# Nanobody substitutions against a rhodanese-like domain

How does a binder grip a surface where acidic, basic and nonpolar side chains lie close together? This site on a rhodanese-like domain-containing protein spans a strand, a helix and their neighbouring loops. A charge that suits one residue may repel the next, and any polar group that gives up water needs a new partner.

Target sequence: MTDAVNHDAELDASGLNCPLPLLKAKMELNRLASGAVLKVIATDAGSQRDFRTFARLAGHVLLHEEADNGVYRYWLRKA

Starting nanobody (VHH): DVQLVESGGGLVQPGGSLRLSCAASGFTFNDYTMSWFRQAPGKEREFIGAIRAGYNTTYYAVSEKGRFTISRDNSKNTLYLQMNSLRPEDTAVYYCAARDGYTVIRRAEYYDYWGQGTLVTVSS

The two are predicted to dock like this:
Amino acid sequence: MTDAVNHDAELDASGLNCPLPLLKAKMELNRLASGAVLKVIATDAGSQRDFRTFARLAGHVLLHEEADNGVYRYWLRKA
Amino acid sequence: DVQLVESGGGLVQPGGSLRLSCAASGFTFNDYTMSWFRQAPGKEREFIGAIRAGYNTTYYAVSEKGRFTISRDNSKNTLYLQMNSLRPEDTAVYYCAARDGYTVIRRAEYYDYWGQGTLVTVSS
């Protein structure tokens, strides 16, 4: 499957409820170098607000997001 | 102590098959995402694919290379790479790598543990 945005890392947080997808993504971003792109997959609709807010507050760039039949995908570039 | 030991490399003719193994010890195997890389002469290490911790889900770098299949046997702490329809350009040292957690990483510098590699030579 071809993704719309290239990424360096992919975290599958499917089946996890708030705040776990965001927490795991934050922990992983702390292990990546500036400029690295993390793709996150989630199935909790609340994650949309969480990831948008997190990217803005932490200074990361939310490059792209997708929502498709209950599956949400986020591409974050670490500041 | 963490150890990763690759085996199964050797000389094979074009169109042939090989199955590589990576025996792991020193960590809880199922908690680690495992990957295969290769390094051809004069080139940098290249991501082949990975299999996530706690899952059978696999991820591959190149779709036209549907010739390779990654699997793991958690009861034997062993990672496998099945390579079919081998070509001379597949000649390389093949490495397994390990990183704790569920994130699939495509960049070699983010992996914590590495094997010493096993040589695969594809030549007539």

All structures here are computed, and every effect on binding is judged from a modelled interface, not measured. Numbering is sequential along each chain and follows no antibody scheme.

The starting nanobody meets the target mainly through CDR3, the third of its binding loops. Each variant is made from, and compared with, the working design, meaning the best one so far.

## Variant 1: T103E and R106L

In CDR3, Thr103 rests against target Ala9, Glu10 and Glu28 and hydrogen-bonds to Glu28, while Arg106 pairs its backbone with that of target Asp8. What happens when they become glutamate and leucine?

Result: The modelled interface deteriorates, and the nanobody can no longer be placed reliably. Repulsion between the new glutamate and the target's acids is plausible, but its effect cannot be separated from that of R106L.

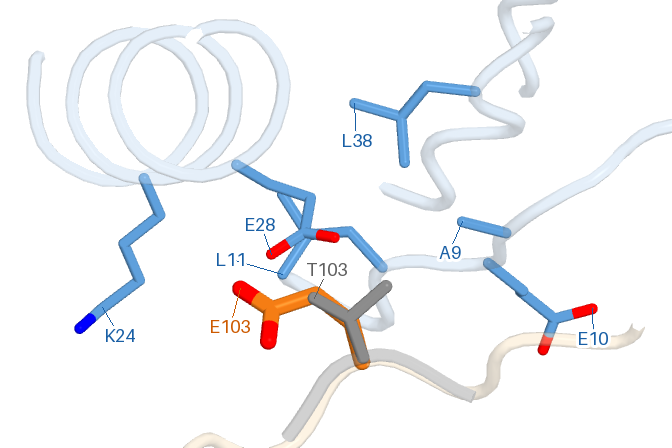
T103E near target Ala9, Glu10 and Glu28, with the old side chain gray, the new one orange and target residues blue. Each close-up shows one of several predicted models, with close polar atoms joined by dashes; the text follows the consensus of the predictions, so the two can differ.

## Variant 2: Y110V

Tyr110 in CDR3 lies against target Leu32 and hydrogen-bonds to the backbone of target Ala33. How does valine fare here?

Result: The substitution is predicted to be damaging and leaves the binding geometry uncertain. Valine is nonpolar but short and has no hydroxyl, so it probably cannot reproduce either interaction.

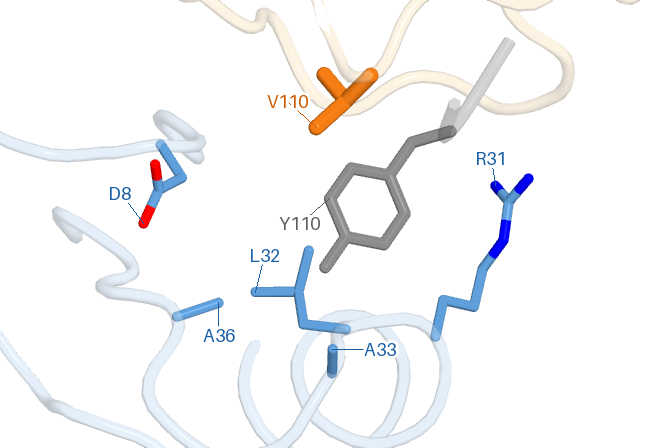
Y110V beside target Leu32 and Ala33.

## Variant 3: R52M and R99T

Arg52 in CDR2 only grazes target Asp12. Arg99 in CDR3 forms a salt bridge with target Glu28 and lies against target Arg31, despite their like charges. What follows when they become methionine and threonine?

Result: The pair is predicted to be damaging, with no dependable placement of the binder. Loss of the Glu28 salt bridge is a reasonable suspect, although R52M may contribute.

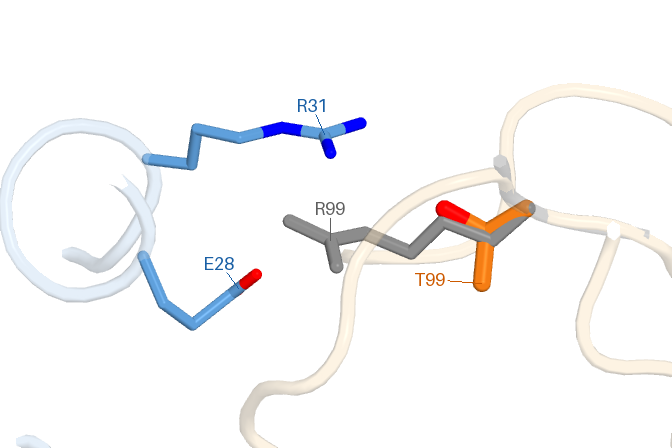
R99T laid onto the earlier design's pose, with target Glu28 and Arg31.

## Variant 4: R99N

Binder Arg99, the partner of Glu28 on the target helix, now changes alone. What does neutral, polar asparagine do in its place?

Result: The modelled interface deteriorates, and the new contacts are unresolved. Asparagine can form hydrogen bonds, but it likely lacks the reach and charge that pairing with Glu28 calls for.

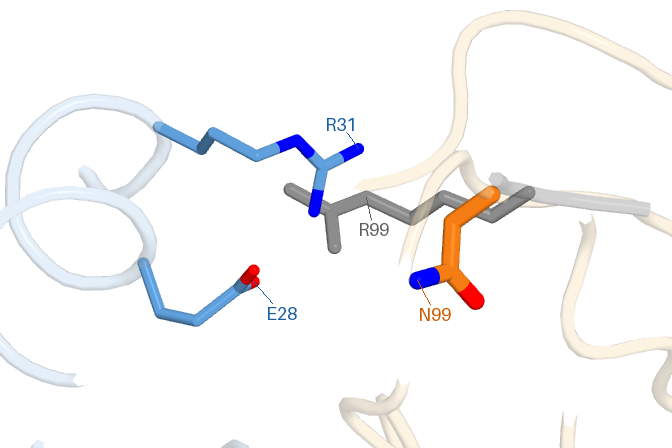
R99N with target Glu28 and Arg31.

## Variant 5: I105T

Ile105 in CDR3 sits against Ala9 on the target strand. What is the effect of threonine, which branches in the same way but is smaller and more polar?

Result: Threonine is predicted to be damaging, and no clear binding arrangement emerges. Alanine's methyl group offers a hydroxyl no partner, so the substitution probably weakens a useful nonpolar contact.

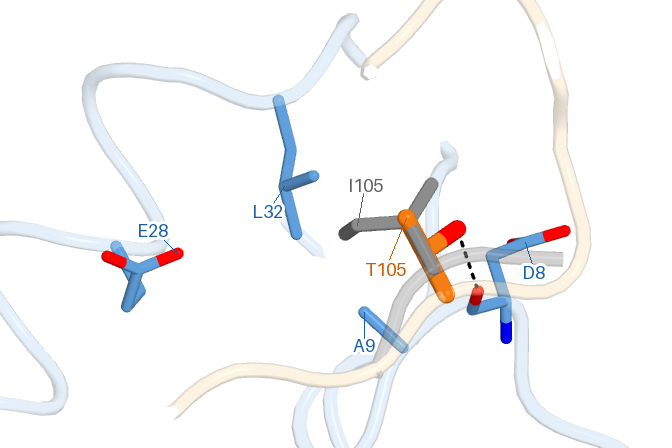
I105T among target Asp8, Ala9, Glu28 and Leu32.

## Variant 6: N30S and R107E

Asn30 in CDR1 has no consistent target contact, while Arg107 in CDR3 lies along target Asp8 and forms a salt bridge with it. How do serine at 30 and glutamate at 107 compare?

Result: The modelled interface deteriorates, leaving the nanobody's position in doubt. Reversing the charge beside Asp8 could turn attraction into repulsion, though neither substitution is tested alone.

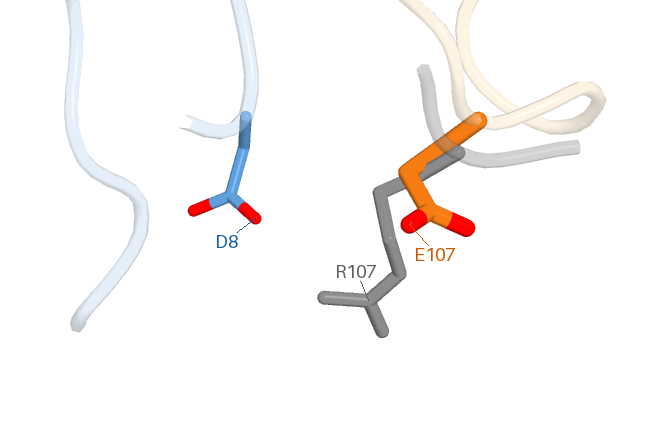
R107E next to target Asp8.

## Variant 7: R99H

Histidine, with a polar ring that can take up a proton, replaces binder Arg99 beside target Glu28 and Arg31. How does the interface respond?

Result: This substitution is predicted to be damaging, and the model gives no trustworthy contacts. Histidine is shorter than arginine and mostly uncharged at neutral pH, so it is probably a poor partner for Glu28.

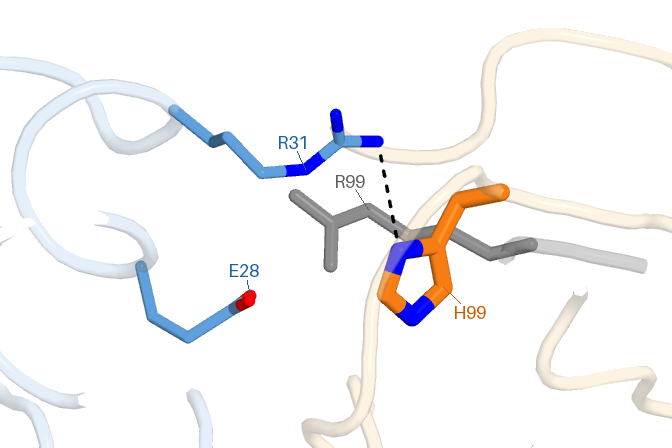
R99H near target Glu28 and Arg31.

## Variant 8: R99F

Binder Arg99 both pairs with target Glu28 and leans on target Arg31. What happens with phenylalanine, whose ring is uncharged but can stack against an arginine?

Result: The modelled interface deteriorates and has no settled geometry. Together with asparagine and histidine, this suggests that the salt bridge outweighs any repulsion from Arg31. The starting sequence is still the working design.

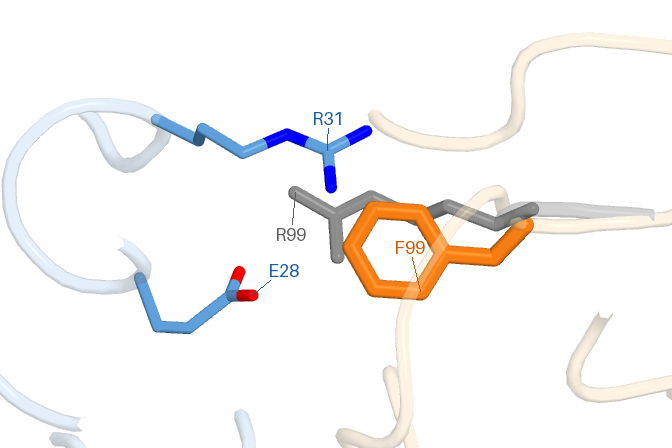
R99F overlaid on the earlier design's pose, beside target Glu28 and Arg31.

## Variant 9: R106K

Arg106 in CDR3 meets target Asp8 through a hydrogen bond between their backbones. What comes of exchanging it for lysine, which is also positive?

Result: The modelled interface improves greatly, and R106K enters the working design. Lys106 keeps the backbone bond and settles against target His7 and Asp8, while binder Thr103 loses contact with target Ala9. A closer fit to the target loop may explain the gain in this setting, though nothing about these contacts is unique to lysine.

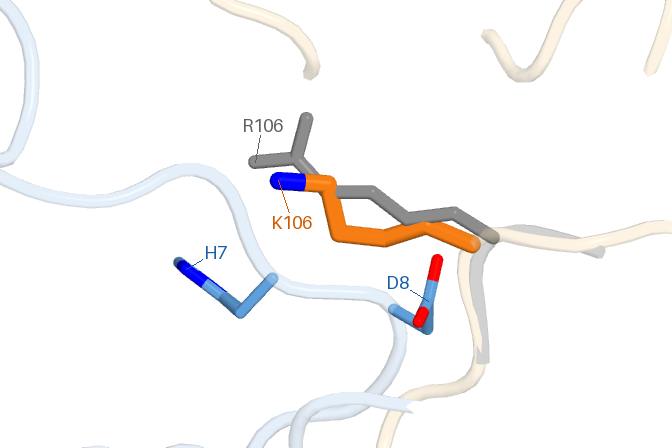
R106K alongside target His7 and Asp8.

## Variant 10: R52K

Arg52 in CDR2 makes only a glancing contact with target Asp12. What does the same exchange of arginine for lysine do here?

Result: It is predicted to be damaging, so Arg52 stays. Lys52 does form a salt bridge with Asp12, and the contacts therefore do not explain the outcome.

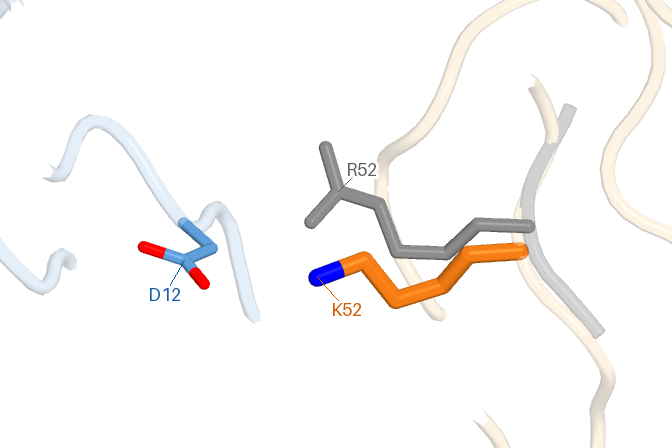
R52K with target Asp12.

## Variant 11: R99Q and Y110M

Binder Arg99 pairs with target Glu28, and binder Tyr110 engages target Leu32 and the Ala33 backbone. How do the flexible side chains of glutamine and methionine serve in their places?

Result: The modelled interface deteriorates sharply, with no reliable placement. Glutamine lacks the charge and methionine the hydroxyl, so two anchors are probably weakened together.

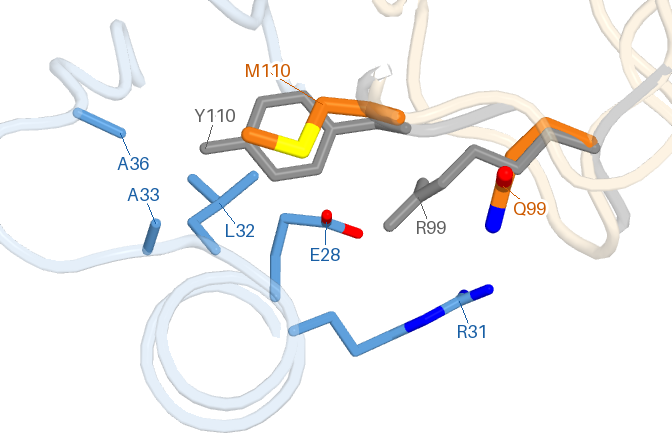
R99Q and Y110M laid onto the earlier design's pose, with target Glu28, Arg31, Leu32 and Ala33.

## Variant 12: R99W and T103H

Target Glu28 takes a salt bridge from binder Arg99 and a hydrogen bond from binder Thr103, which also touches target Leu11. What if these binder residues become tryptophan and histidine?

Result: The pair is predicted to be severely damaging, and the arrangement of the complex is uncertain. Both partners of Glu28 are replaced, and the larger rings may also crowd the site. The share due to each is unknown.

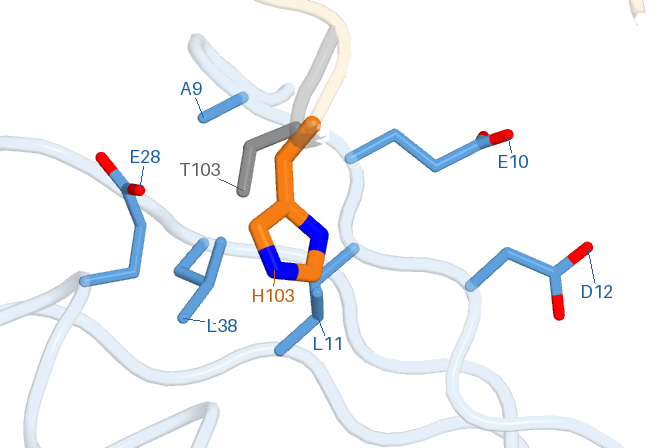
T103H overlaid on the earlier design's pose, near target Glu10, Leu11 and Glu28.

## Variant 13: Y55K and E109R

Neither Tyr55 in CDR2 nor Glu109 in CDR3 contacts the target consistently. What is the effect of making them lysine and arginine?

Result: The change is predicted to be strongly advantageous, and both substitutions are carried forward. Lys55 has no lasting contact and Arg109 merely brushes target Ala33, so direct contacts explain little. The added positive charge may complement the target's acidic residues at a distance, but neither substitution can be credited alone.

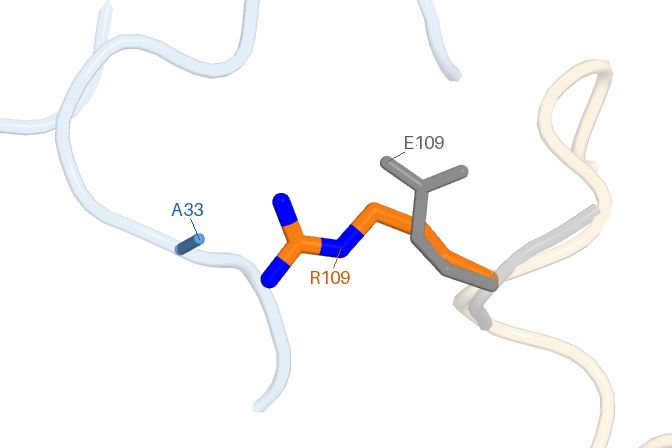
E109R near target Ala33.

## Variant 14: N56G

Asn56 in CDR2 has no regular partner on the target. What happens when glycine removes its side chain?

Result: The substitution is predicted to be tolerated, with no clear gain, and is not kept. Gly56 also lacks a steady contact. Elsewhere, binder Thr103 regains its contact with target Ala9 and binder Lys106 hydrogen-bonds to target Asn6, which shows that extra contacts need not mean a better prediction.

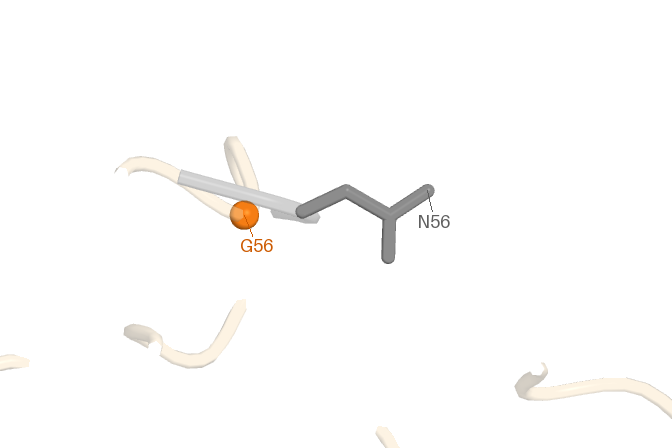
N56G, with no target residue close enough to be drawn.

## Variant 15: I105Y and R109E

Binder Ile105 rests on target Ala9, and binder Arg109 lightly touches target Ala33. How does the design fare with tyrosine at 105 and the original glutamate at 109?

Result: The modelled interface deteriorates markedly, and the new contacts cannot be assigned. Tyrosine may be too bulky beside Ala9, while glutamate takes back much of the positive charge added in variant 13. Either or both could be responsible.

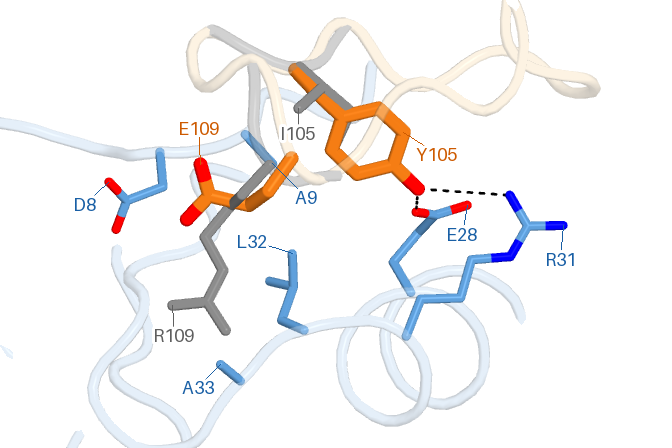
I105Y and R109E with target Asp8, Ala9, Leu32 and Ala33.

## Variant 16: Y59V and Y110D

Tyr59 in CDR2 lies against target Glu10. Binder Tyr110 covers target Leu32 and Ala33 and hydrogen-bonds to the latter's backbone. What do valine at 59 and aspartate at 110 bring?

Result: Together they are predicted to be highly damaging, and the binder finds no convincing position. Aspartate would put a short, charged group beside nonpolar Leu32, and valine may fall short of Glu10.

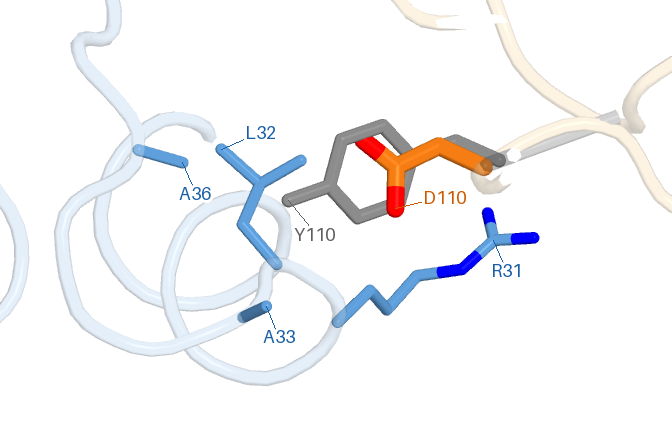
Y110D among target Arg31, Leu32, Ala33 and Ala36.

## Variant 17: Y102E

Tyr102 in CDR3 touches Leu11 on the target strand and Lys24 on the target helix. What happens when glutamate replaces it?

Result: The modelled interface improves, and Y102E joins the working design. Glu102 keeps the contact with Leu11 and forms a salt bridge with Lys24. Its methylene groups probably preserve some packing while its carboxylate complements the lysine. Local pairing thus seems to count for more here than the binder's net charge.

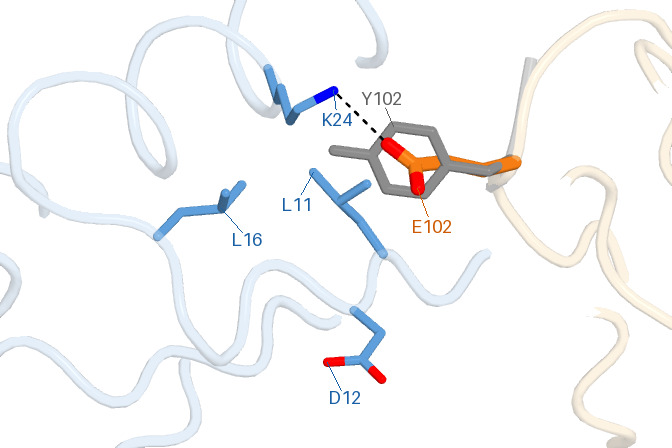
Y102E with target Leu11, Asp12, Leu16 and Lys24.

## Variant 18: K106R

Binder Lys106 now lies against target His7 and Asp8 and hydrogen-bonds to the backbone of each. What does a return to arginine do?

Result: Arginine is predicted to be tolerated, with little difference either way, and the working design retains lysine. Arg106 makes all the same contacts. The advantage of lysine in variant 9 therefore appears to depend on the surrounding sequence.

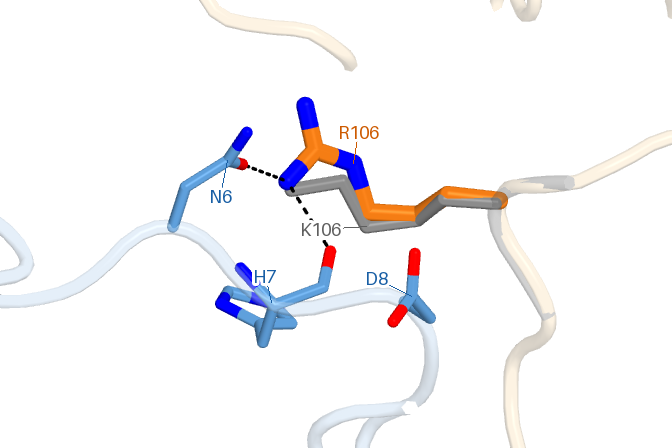
K106R beside target Asn6, His7 and Asp8.

## Variant 19: R107G and Y110G

Binder Arg107 forms a salt bridge with target Asp8, and binder Tyr110 meets target Leu32 and Ala33. What follows when both become glycine?

Result: The modelled interface deteriorates greatly. Gly107 scarcely reaches Asp8, and Gly110 has no stable contact. Binder Asp100 also loses its salt bridge with target Arg31, and binder Thr103 its contact with target Leu11, although binder Arg52 now rests against target Asp12. These wider losses suggest that the missing side chains, or glycine's flexibility, unsettle the seating of CDR3.

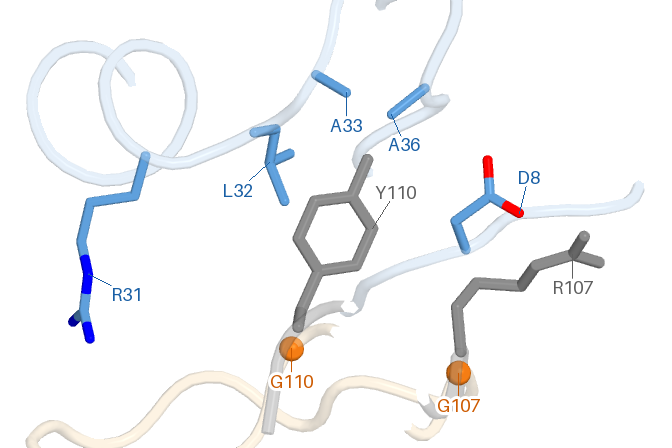
R107G and Y110G with target Asp8, Arg31, Leu32 and Ala33.

## The design with Y55K, Y102E, R106K and E109R

Variant 17 is the best of the series. Its interface is confidently modelled and is predicted to be far better than that of the starting nanobody.

Final sequence: DVQLVESGGGLVQPGGSLRLSCAASGFTFNDYTMSWFRQAPGKEREFIGAIRAGKNTTYYAVSEKGRFTISRDNSKNTLYLQMNSLRPEDTAVYYCAARDGETVIKRARYYDYWGQGTLVTVSS

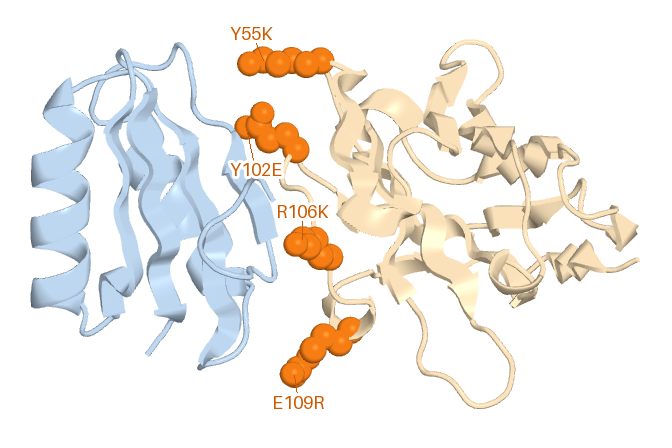
The whole final complex, with the target pale blue, the binder pale orange and the side chains that differ from the start as orange spheres.

## What this target wants from a binder

The predictions favor a CDR3 that runs along the target strand, with backbone hydrogen bonds from binder Val104 to target Glu10 and from binder position 106 to target Asp8. In the final setting, lysine and arginine serve about equally at 106.

Around that backbone pairing, they favor charges matched one by one: binder Arg99 with target Glu28, binder Asp100 with target Arg31, binder Glu102 with target Lys24, and binder Arg107 with target Asp8. Single substitutions support the choices at 99 and 102, whereas Arg107 changes only in combinations and Asp100 is never varied.

The preferred packing comes from nonpolar binder Ile105 on target Ala9 and from binder Tyr110, which both covers target Leu32 and bonds to the Ala33 backbone. Small, polar Thr103 on the binder appears to suit target Glu28, though it is never tested alone. In CDR2, Arg52 and Tyr59 meet target Glu10 in the final model, and arginine is preferred to lysine at 52. Binder Lys55 and Arg109 are favored as a pair despite little direct contact.

The predictions argue against neutral residues at binder position 99, a smaller polar residue at 105, and giving up the tyrosine at 110. With less certainty, because the evidence comes from paired substitutions, they also argue against acids at 103, 107 and 109.